The target is a DUF86 domain-containing protein from the Patescibacteria group.

Target sequence: MDKAPTPYLLHIRDSIELIALYIKNYTFEKFKSDRKTQDAVIRQLEIIGEATTHLEAGFKTDHPEIPWKEIAGFRNVLAHQYWDIDMDIVWKASTKEILELKTALLPIINRLLLEK

Starting minibinder sequence: PSRRLPPQTRGWFRLFFRQAAHIARTPRGAREAAALLADYLAMGDPYAGDEDYQRALRELVDRIERVLQ

Predicted structure:
């Protein structure tokens, strides 16, 4: 266990929670007109994807229910083309995909935190 | 067997393909989409048997090729 997964998983959880805070009580129409919030959310989505790249391959293999490749790939499209991002996909990721990710990660995080 | 993906995987790859198709509306965007797709496939392609994935991939490739002619 040379690289513990817990710090990276906590970063992912914290970024998901920041996104939820940023868009609290937002509609999609409000989100589309709010460039500052869009940029903040995109930054957090990039942090989520970056954190997954630091997890060891063995850990990812042990958790195939989580789409590690797709999360990293999504980060890549956001990072390389930030000036031409479809805000509908950002909104969908922020209101659905990352919440499902959090649901899958929380049991893992809780187990790792109890293993002291 | 055409649909063997974990439930969450489908949502995420659809977002990737949508963004790539979105930027592939111009020759410059198509070149960037092609590069992003190449990087994505280089990470592995475990979905070769999924019909929705293969259709999305084929549609993106066709768009890129058409724009870049």

All structures and effects on binding here are a prediction model's estimates, presumably reasonable but not measured.

## Step 1: L15K, R18F and Q19M

Are L15K, R18F and Q19M together an improvement or a regression for the binder? A large predicted regression. In the starting binder's first helix, L15 rests against the target's F74, I89, A93 and E97, R18 forms salt bridges with D86 and D88, and Q19 hydrogen-bonds to the backbone of D84 and D86.

The variant cannot be placed reliably on the target, so its contacts are unknown. A charge in a largely hydrophobic patch and the loss of polar partners could both hurt, but no single substitution can be blamed.

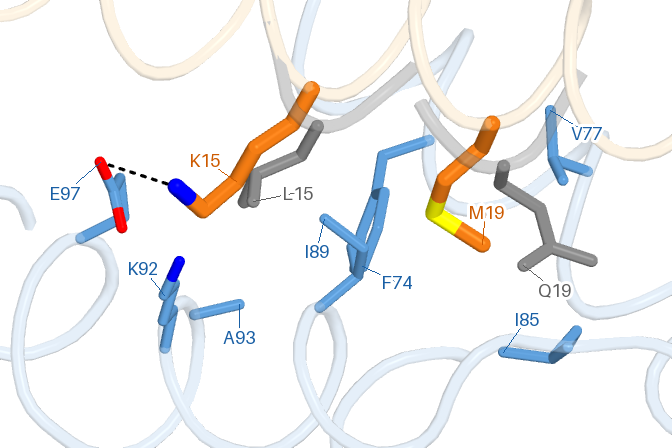
Binder substitutions Q19M and L15K near the target's F74, V77, I85 and I89, with old side chains in gray, new ones in orange and target residues in blue. In every panel, a dashed line is a polar contact in that particular model; the text follows the consensus of the predictions, so the two can differ.

## Step 2: A21R, I23L and Y40F

If we introduce A21R, I23L and Y40F, does predicted binding go down? No, it holds steady. Binder position 21 makes no lasting contact either way, and L23 touches the target's Q81 and D84 as isoleucine does. The binder's F40 keeps tyrosine's place against the target's K69, E70 and G73, suggesting the hydroxyl is dispensable. A tie is not carried forward, so the starting design stays.

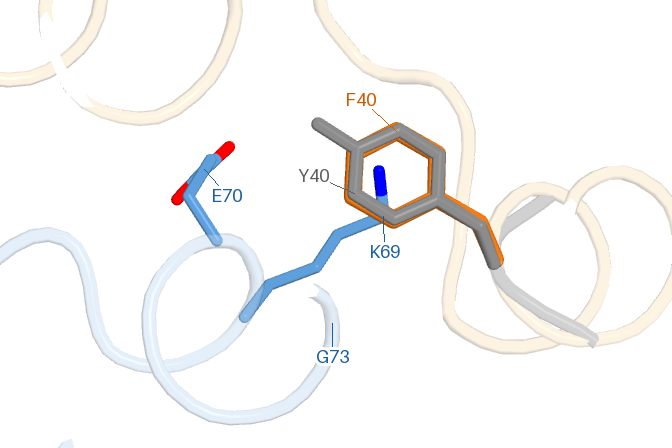
Y40F beside the target's K69, E70 and G73.

## Step 3: Y40E

Is the Y40E variant a stronger binder? No, it is predicted to bind about as well. In the second helix, glutamate trades the ring's packing for a salt bridge and a backbone hydrogen bond with the target's K69, plus a hydrogen bond to N76. Meanwhile the binder's M43 and G44 let go of K69, so gains and losses may cancel.

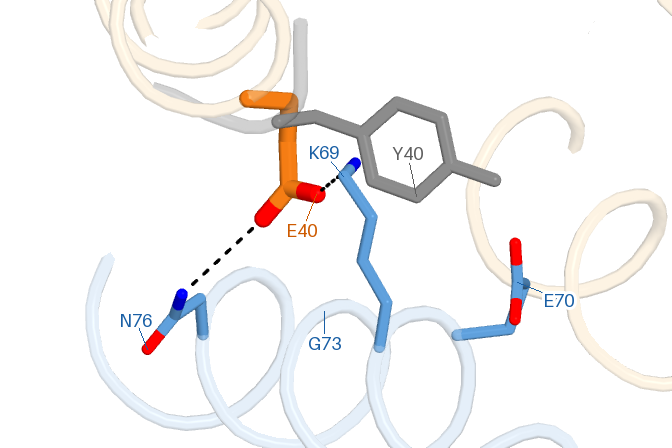
Y40E with the target's K69, E70, G73 and N76.

## Step 4: L15I

Would L15I set this binder back? Yes, predicted binding worsens. Isoleucine still meets the target's F74, I89 and A93, but touches K92 in place of E97. It is just as hydrophobic as leucine, so the likely problem is shape: a side chain that branches next to the backbone may fit both this patch and the helix less comfortably.

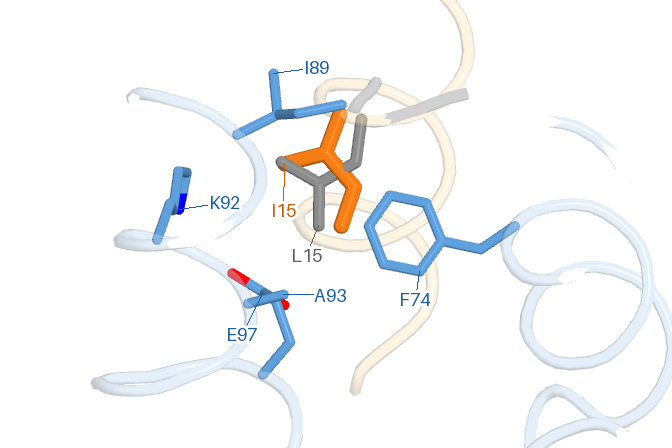
L15I among the target's F74, I89, K92, A93 and E97.

## Step 5: Y40N

Does Y40N count as a gain, a loss or a neutral change? Neutral, by prediction. Asparagine gives up the packing against the target's K69, E70 and G73 and hydrogen-bonds to K69 instead. Beside these charged residues, a small polar group seems to serve as well as a ring.

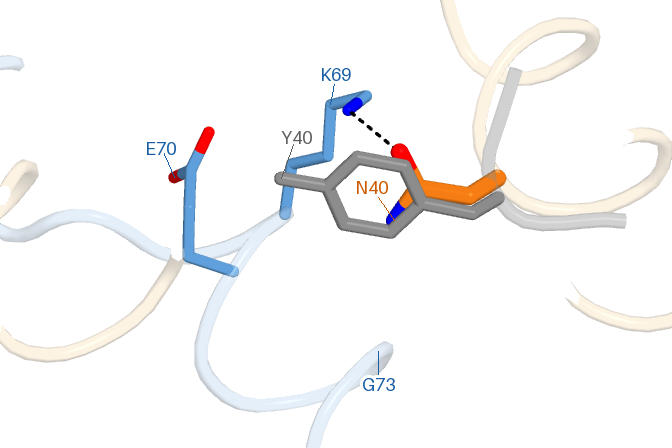
Y40N next to the target's K69, E70 and G73.

## Step 6: Y40S

Is modelled binding worse or better with Y40S? Neither; it is about the same. Serine only grazes the target's K69. Elsewhere, the binder's F16 loses the target's G73, while its R18 gains packing against D88 and its Q19 a hydrogen bond to Q81. Since most of the side chain can go without evident cost, position 40 probably contributes little.

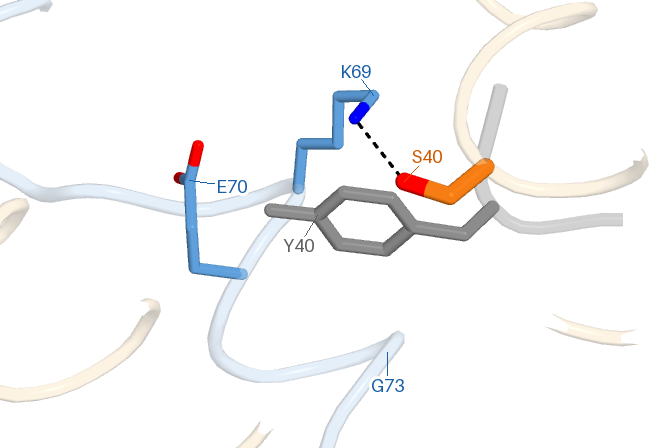
Y40S and the target's K69, E70 and G73.

## Step 7: Y40R

Does Y40R improve on the best design so far or fall behind it? Neither; it is predicted to perform on par. Arginine replaces the ring's packing with a salt bridge to the target's E70. With K69 and E70 side by side, the target offers a partner for either charge, which may help explain its tolerance here.

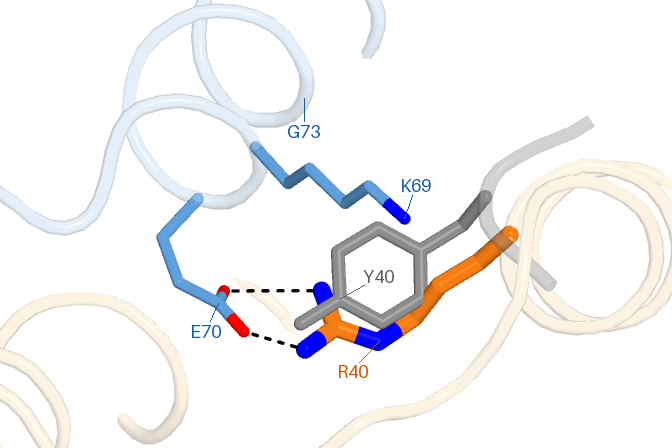
Y40R alongside the target's K69, E70 and G73.

## Step 8: Q8W, T9I and Y40D

Does binding drop if we make Q8W, T9I and Y40D at once? No, it is expected to stay level. The binder's W8 keeps glutamine's contacts with the target's P67 and E100 and extends to L101 and A104. Binder position 9 shifts from the target's E70 to P67, and D40 swaps packing for a salt bridge with the target's K69.

The binder's I23 and G44 lose contacts, though, and the extra hydrophobic packing brings no net benefit in this combination.

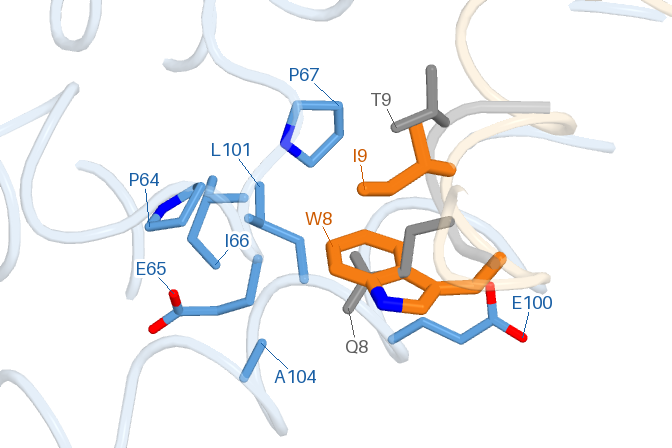
Q8W and T9I near the target's P67, E100, L101 and A104.

## Step 9: H22N

Does H22N make a stronger binder? No, computed binding is much the same. Histidine hydrogen-bonds to the target's D84 and leans against D84 and D86. Asparagine loses that packing but bonds to the backbone of D84, so a polar link to this loop may be enough.

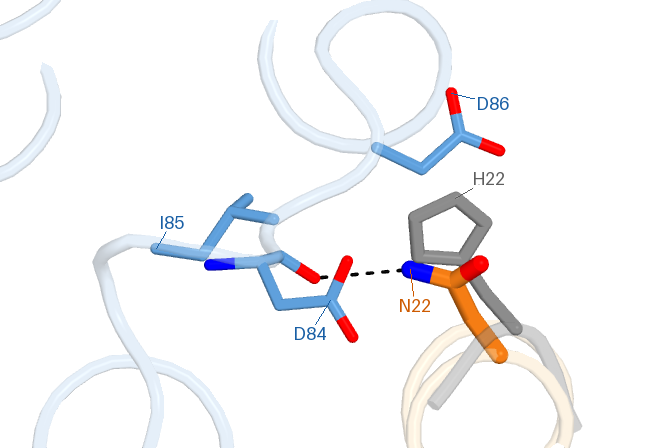
H22N beside the target's D84, I85 and D86.

## Step 10: F16Y, H22L and Y53E

Would F16Y, H22L and Y53E be a move backward? Yes, modelled binding weakens. The binder's Y16 keeps phenylalanine's contacts with the target's G73 and V77, but brings a hydroxyl to a nonpolar spot. Its L22 touches the target's D86 but loses the hydrogen bond to D84. In the third helix, Y53E removes a faint contact with the target's K69.

Either of the first two is a plausible cause, though none is tested alone. The starting design remains the best so far.

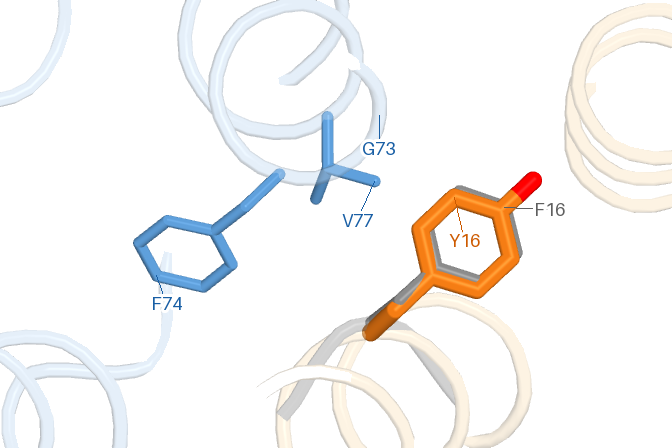
F16Y against the target's G73, F74 and V77.

## Step 11: E32R

Is E32R a gain, a loss or neutral for binding? A predicted gain, and it becomes the best design so far. Glutamate and arginine both touch and hydrogen-bond to the target's Q81, so the direct contacts do not explain the difference. Charge might: the target loop holding Q81 also carries D84 and D86, and should prefer a positive neighbor.

Contacts also shift elsewhere, including a new hydrogen bond from the binder's Q8 to the backbone of the target's E100.

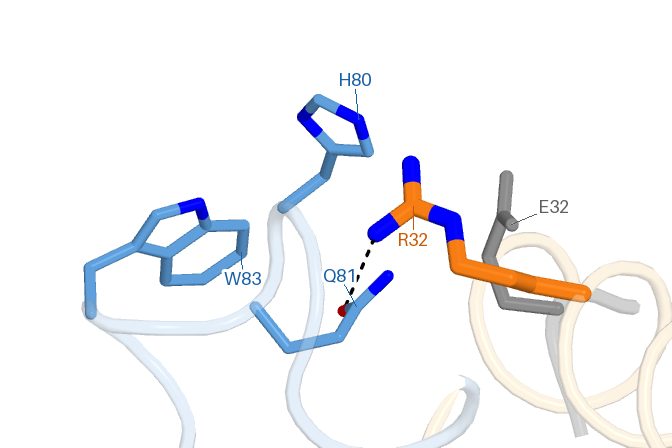
E32R near the target's H80, Q81 and W83.

## Step 12: R32H

Is binding worse or better with R32H? Worse, according to the prediction, so arginine stays. Histidine preserves both the packing and the hydrogen bond with the target's Q81. It is shorter and mostly uncharged, however, which fits the idea that arginine's advantage lies in its positive charge, its reach or both.

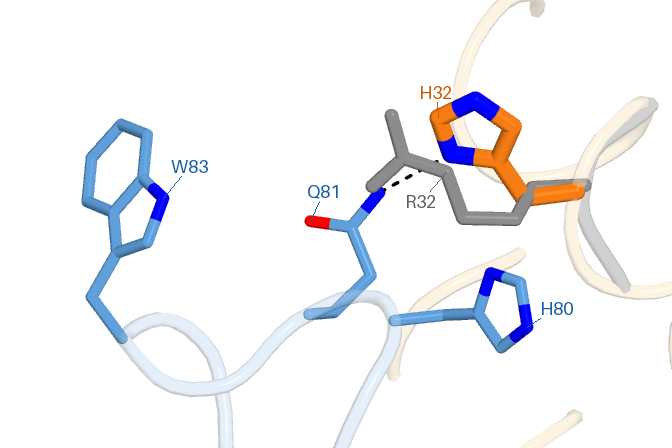
R32H with the target's H80, Q81 and W83.

## Step 13: F13M

Is F13M an improvement or a regression over the best design so far? A computed improvement, carried forward alongside E32R. Both side chains merely brush the target's E70. Nearby, the target's P67 gains contact with the binder's T9 and loses it with Q8. The flexible methionine may let the first helix settle differently, but the contacts give no clear explanation.

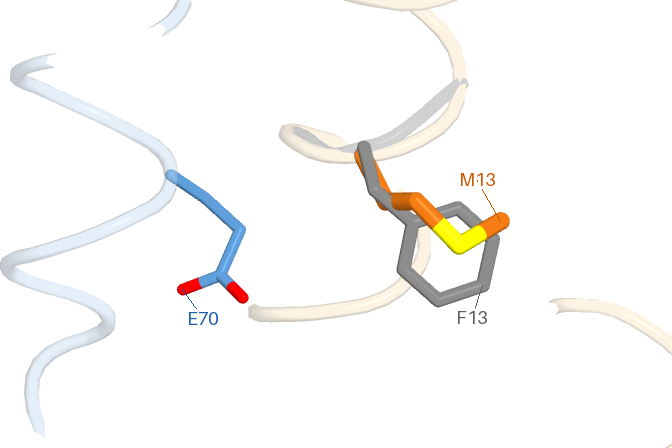
F13M and the target's E70.

## Step 14: L15F

If we now add L15F, does predicted binding go down? Yes, it drops. Phenylalanine meets the same target residues as leucine does in this design: F74, I89, K92, A93 and E97. Farther along the helix, the binder's H22 loses its packing against the target's D86. Taken with L15I, this suggests a patch that selects for shape as well as hydrophobicity, and leucine stays.

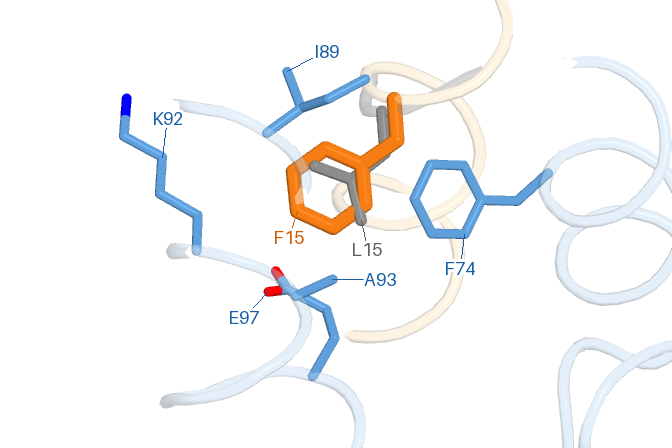
L15F among the target's F74, I89, K92, A93 and E97.

## Step 15: Q8L, I23S and D39R

Is the variant with Q8L, I23S and D39R a stronger binder? Yes, it is predicted to be stronger, and all three are kept. Where the binder's Q8 touches only the target's E100, leucine also reaches the nonpolar P67 and L101. The smaller S23 stays against the target's Q81 but gives up V77. The binder's D39 has no stable contact, whereas arginine hydrogen-bonds to the target's H80, despite lying near the positive R75.

The binder also gains contacts from Q19 to the target's Q81, R28 to W83 and R32 to the backbone of H80, while its R18 loses the salt bridge to D86. Better hydrophobic cover and a closer fit around H80 may both help, but the credit cannot be divided.

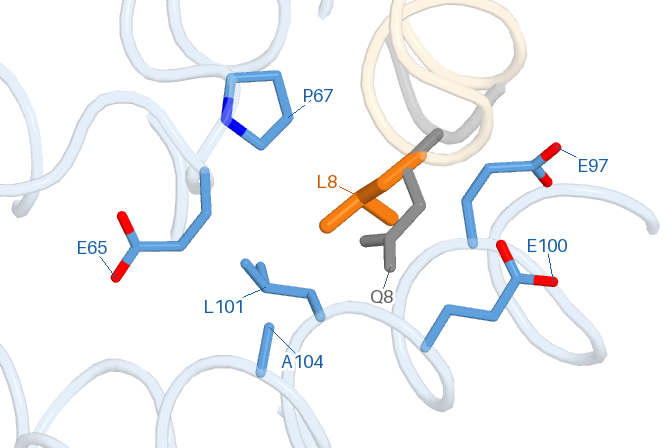
Q8L near the target's P67, E100 and L101.

## Step 16: R18W, R39H and Y40N

Would R18W, R39H and Y40N set the design back? Yes, predicted binding is far worse. Tryptophan at binder position 18 spreads from the target's I89 onto D88 and K92, but removes a positive charge near acidic residues. The binder's H39 loses the hydrogen bond to the target's H80 and hardly reaches N76, while N40 again trades packing for a hydrogen bond to K69.

Y40N alone is neutral in the starting design, so suspicion falls on the lost arginines, without singling out either.

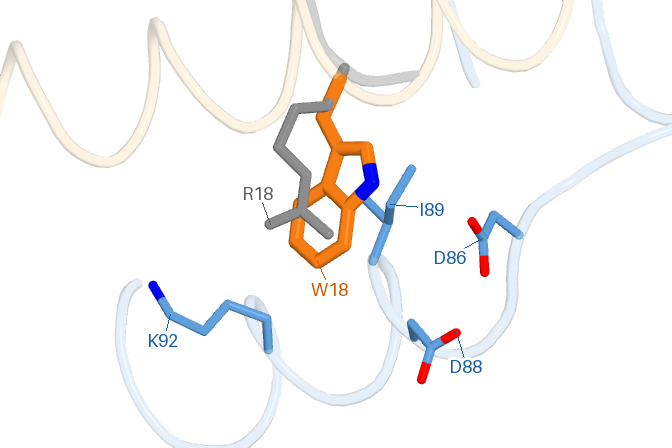
R18W beside the target's D86, D88, I89 and K92.

## Step 17: R18H

Does R18H amount to a gain, a loss or no change? A predicted loss, so it is not kept. Arginine rests against the target's I89, and histidine keeps that contact while adding packing and a hydrogen bond with D86. The added contacts do not account for the drop. A reasonable inference is that positive charge near the target's D86 and D88 matters even without a steady salt bridge, which also fits the poor results of the variants containing R18F and R18W.

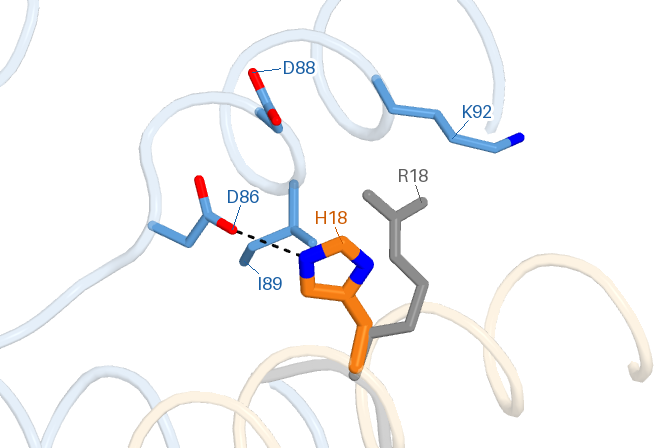
R18H with the target's D86, D88, I89 and K92.

## What the predictions favor

The best design overall comes from step 15. It carries Q8L, F13M, I23S, E32R and D39R, has a confidently modelled interface, and is predicted to bind far better than the start.

Final sequence: PSRRLPPLTRGWMRLFFRQAAHSARTPRGARRAAALLARYLAMGDPYAGDEDYQRALRELVDRIERVLQ

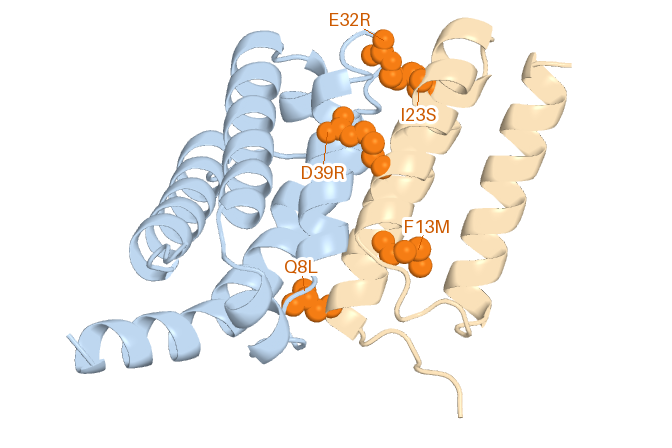
The final complex, with the target in pale blue, the binder in pale orange and the side chains that differ from the start as orange spheres.

The predictions favor a hydrophobic face on the binder's first helix, with W12, L15 and F16 covering the target's I71, F74, V77, I89 and I98. Position 15 does best with leucine, while W12 is never varied and its role is inferred from its contacts. The binder's L8 extends this face toward the target's L101, though it arrives together with S23 and R39. Methionine at 13 helps for reasons that remain unclear.

Along the target's stretch from H80 to D88, the predictions favor hydrogen bonds and positive charge. The binder's Q19, H22 and R25 hold the loop around D84, with asparagine an acceptable stand-in at 22. Arginine is preferred at 18 and 32, and possibly at 39. Position 40 accepts aromatic, small polar and charged side chains with no clear gain from any.

The changes to avoid are reshaping L15, even conservatively, and replacing the arginines near the acidic loop. Putting polar groups on the hydrophobic face or removing hydrogen bonds at 19 and 22 also looks risky, although that evidence comes only from combined substitutions.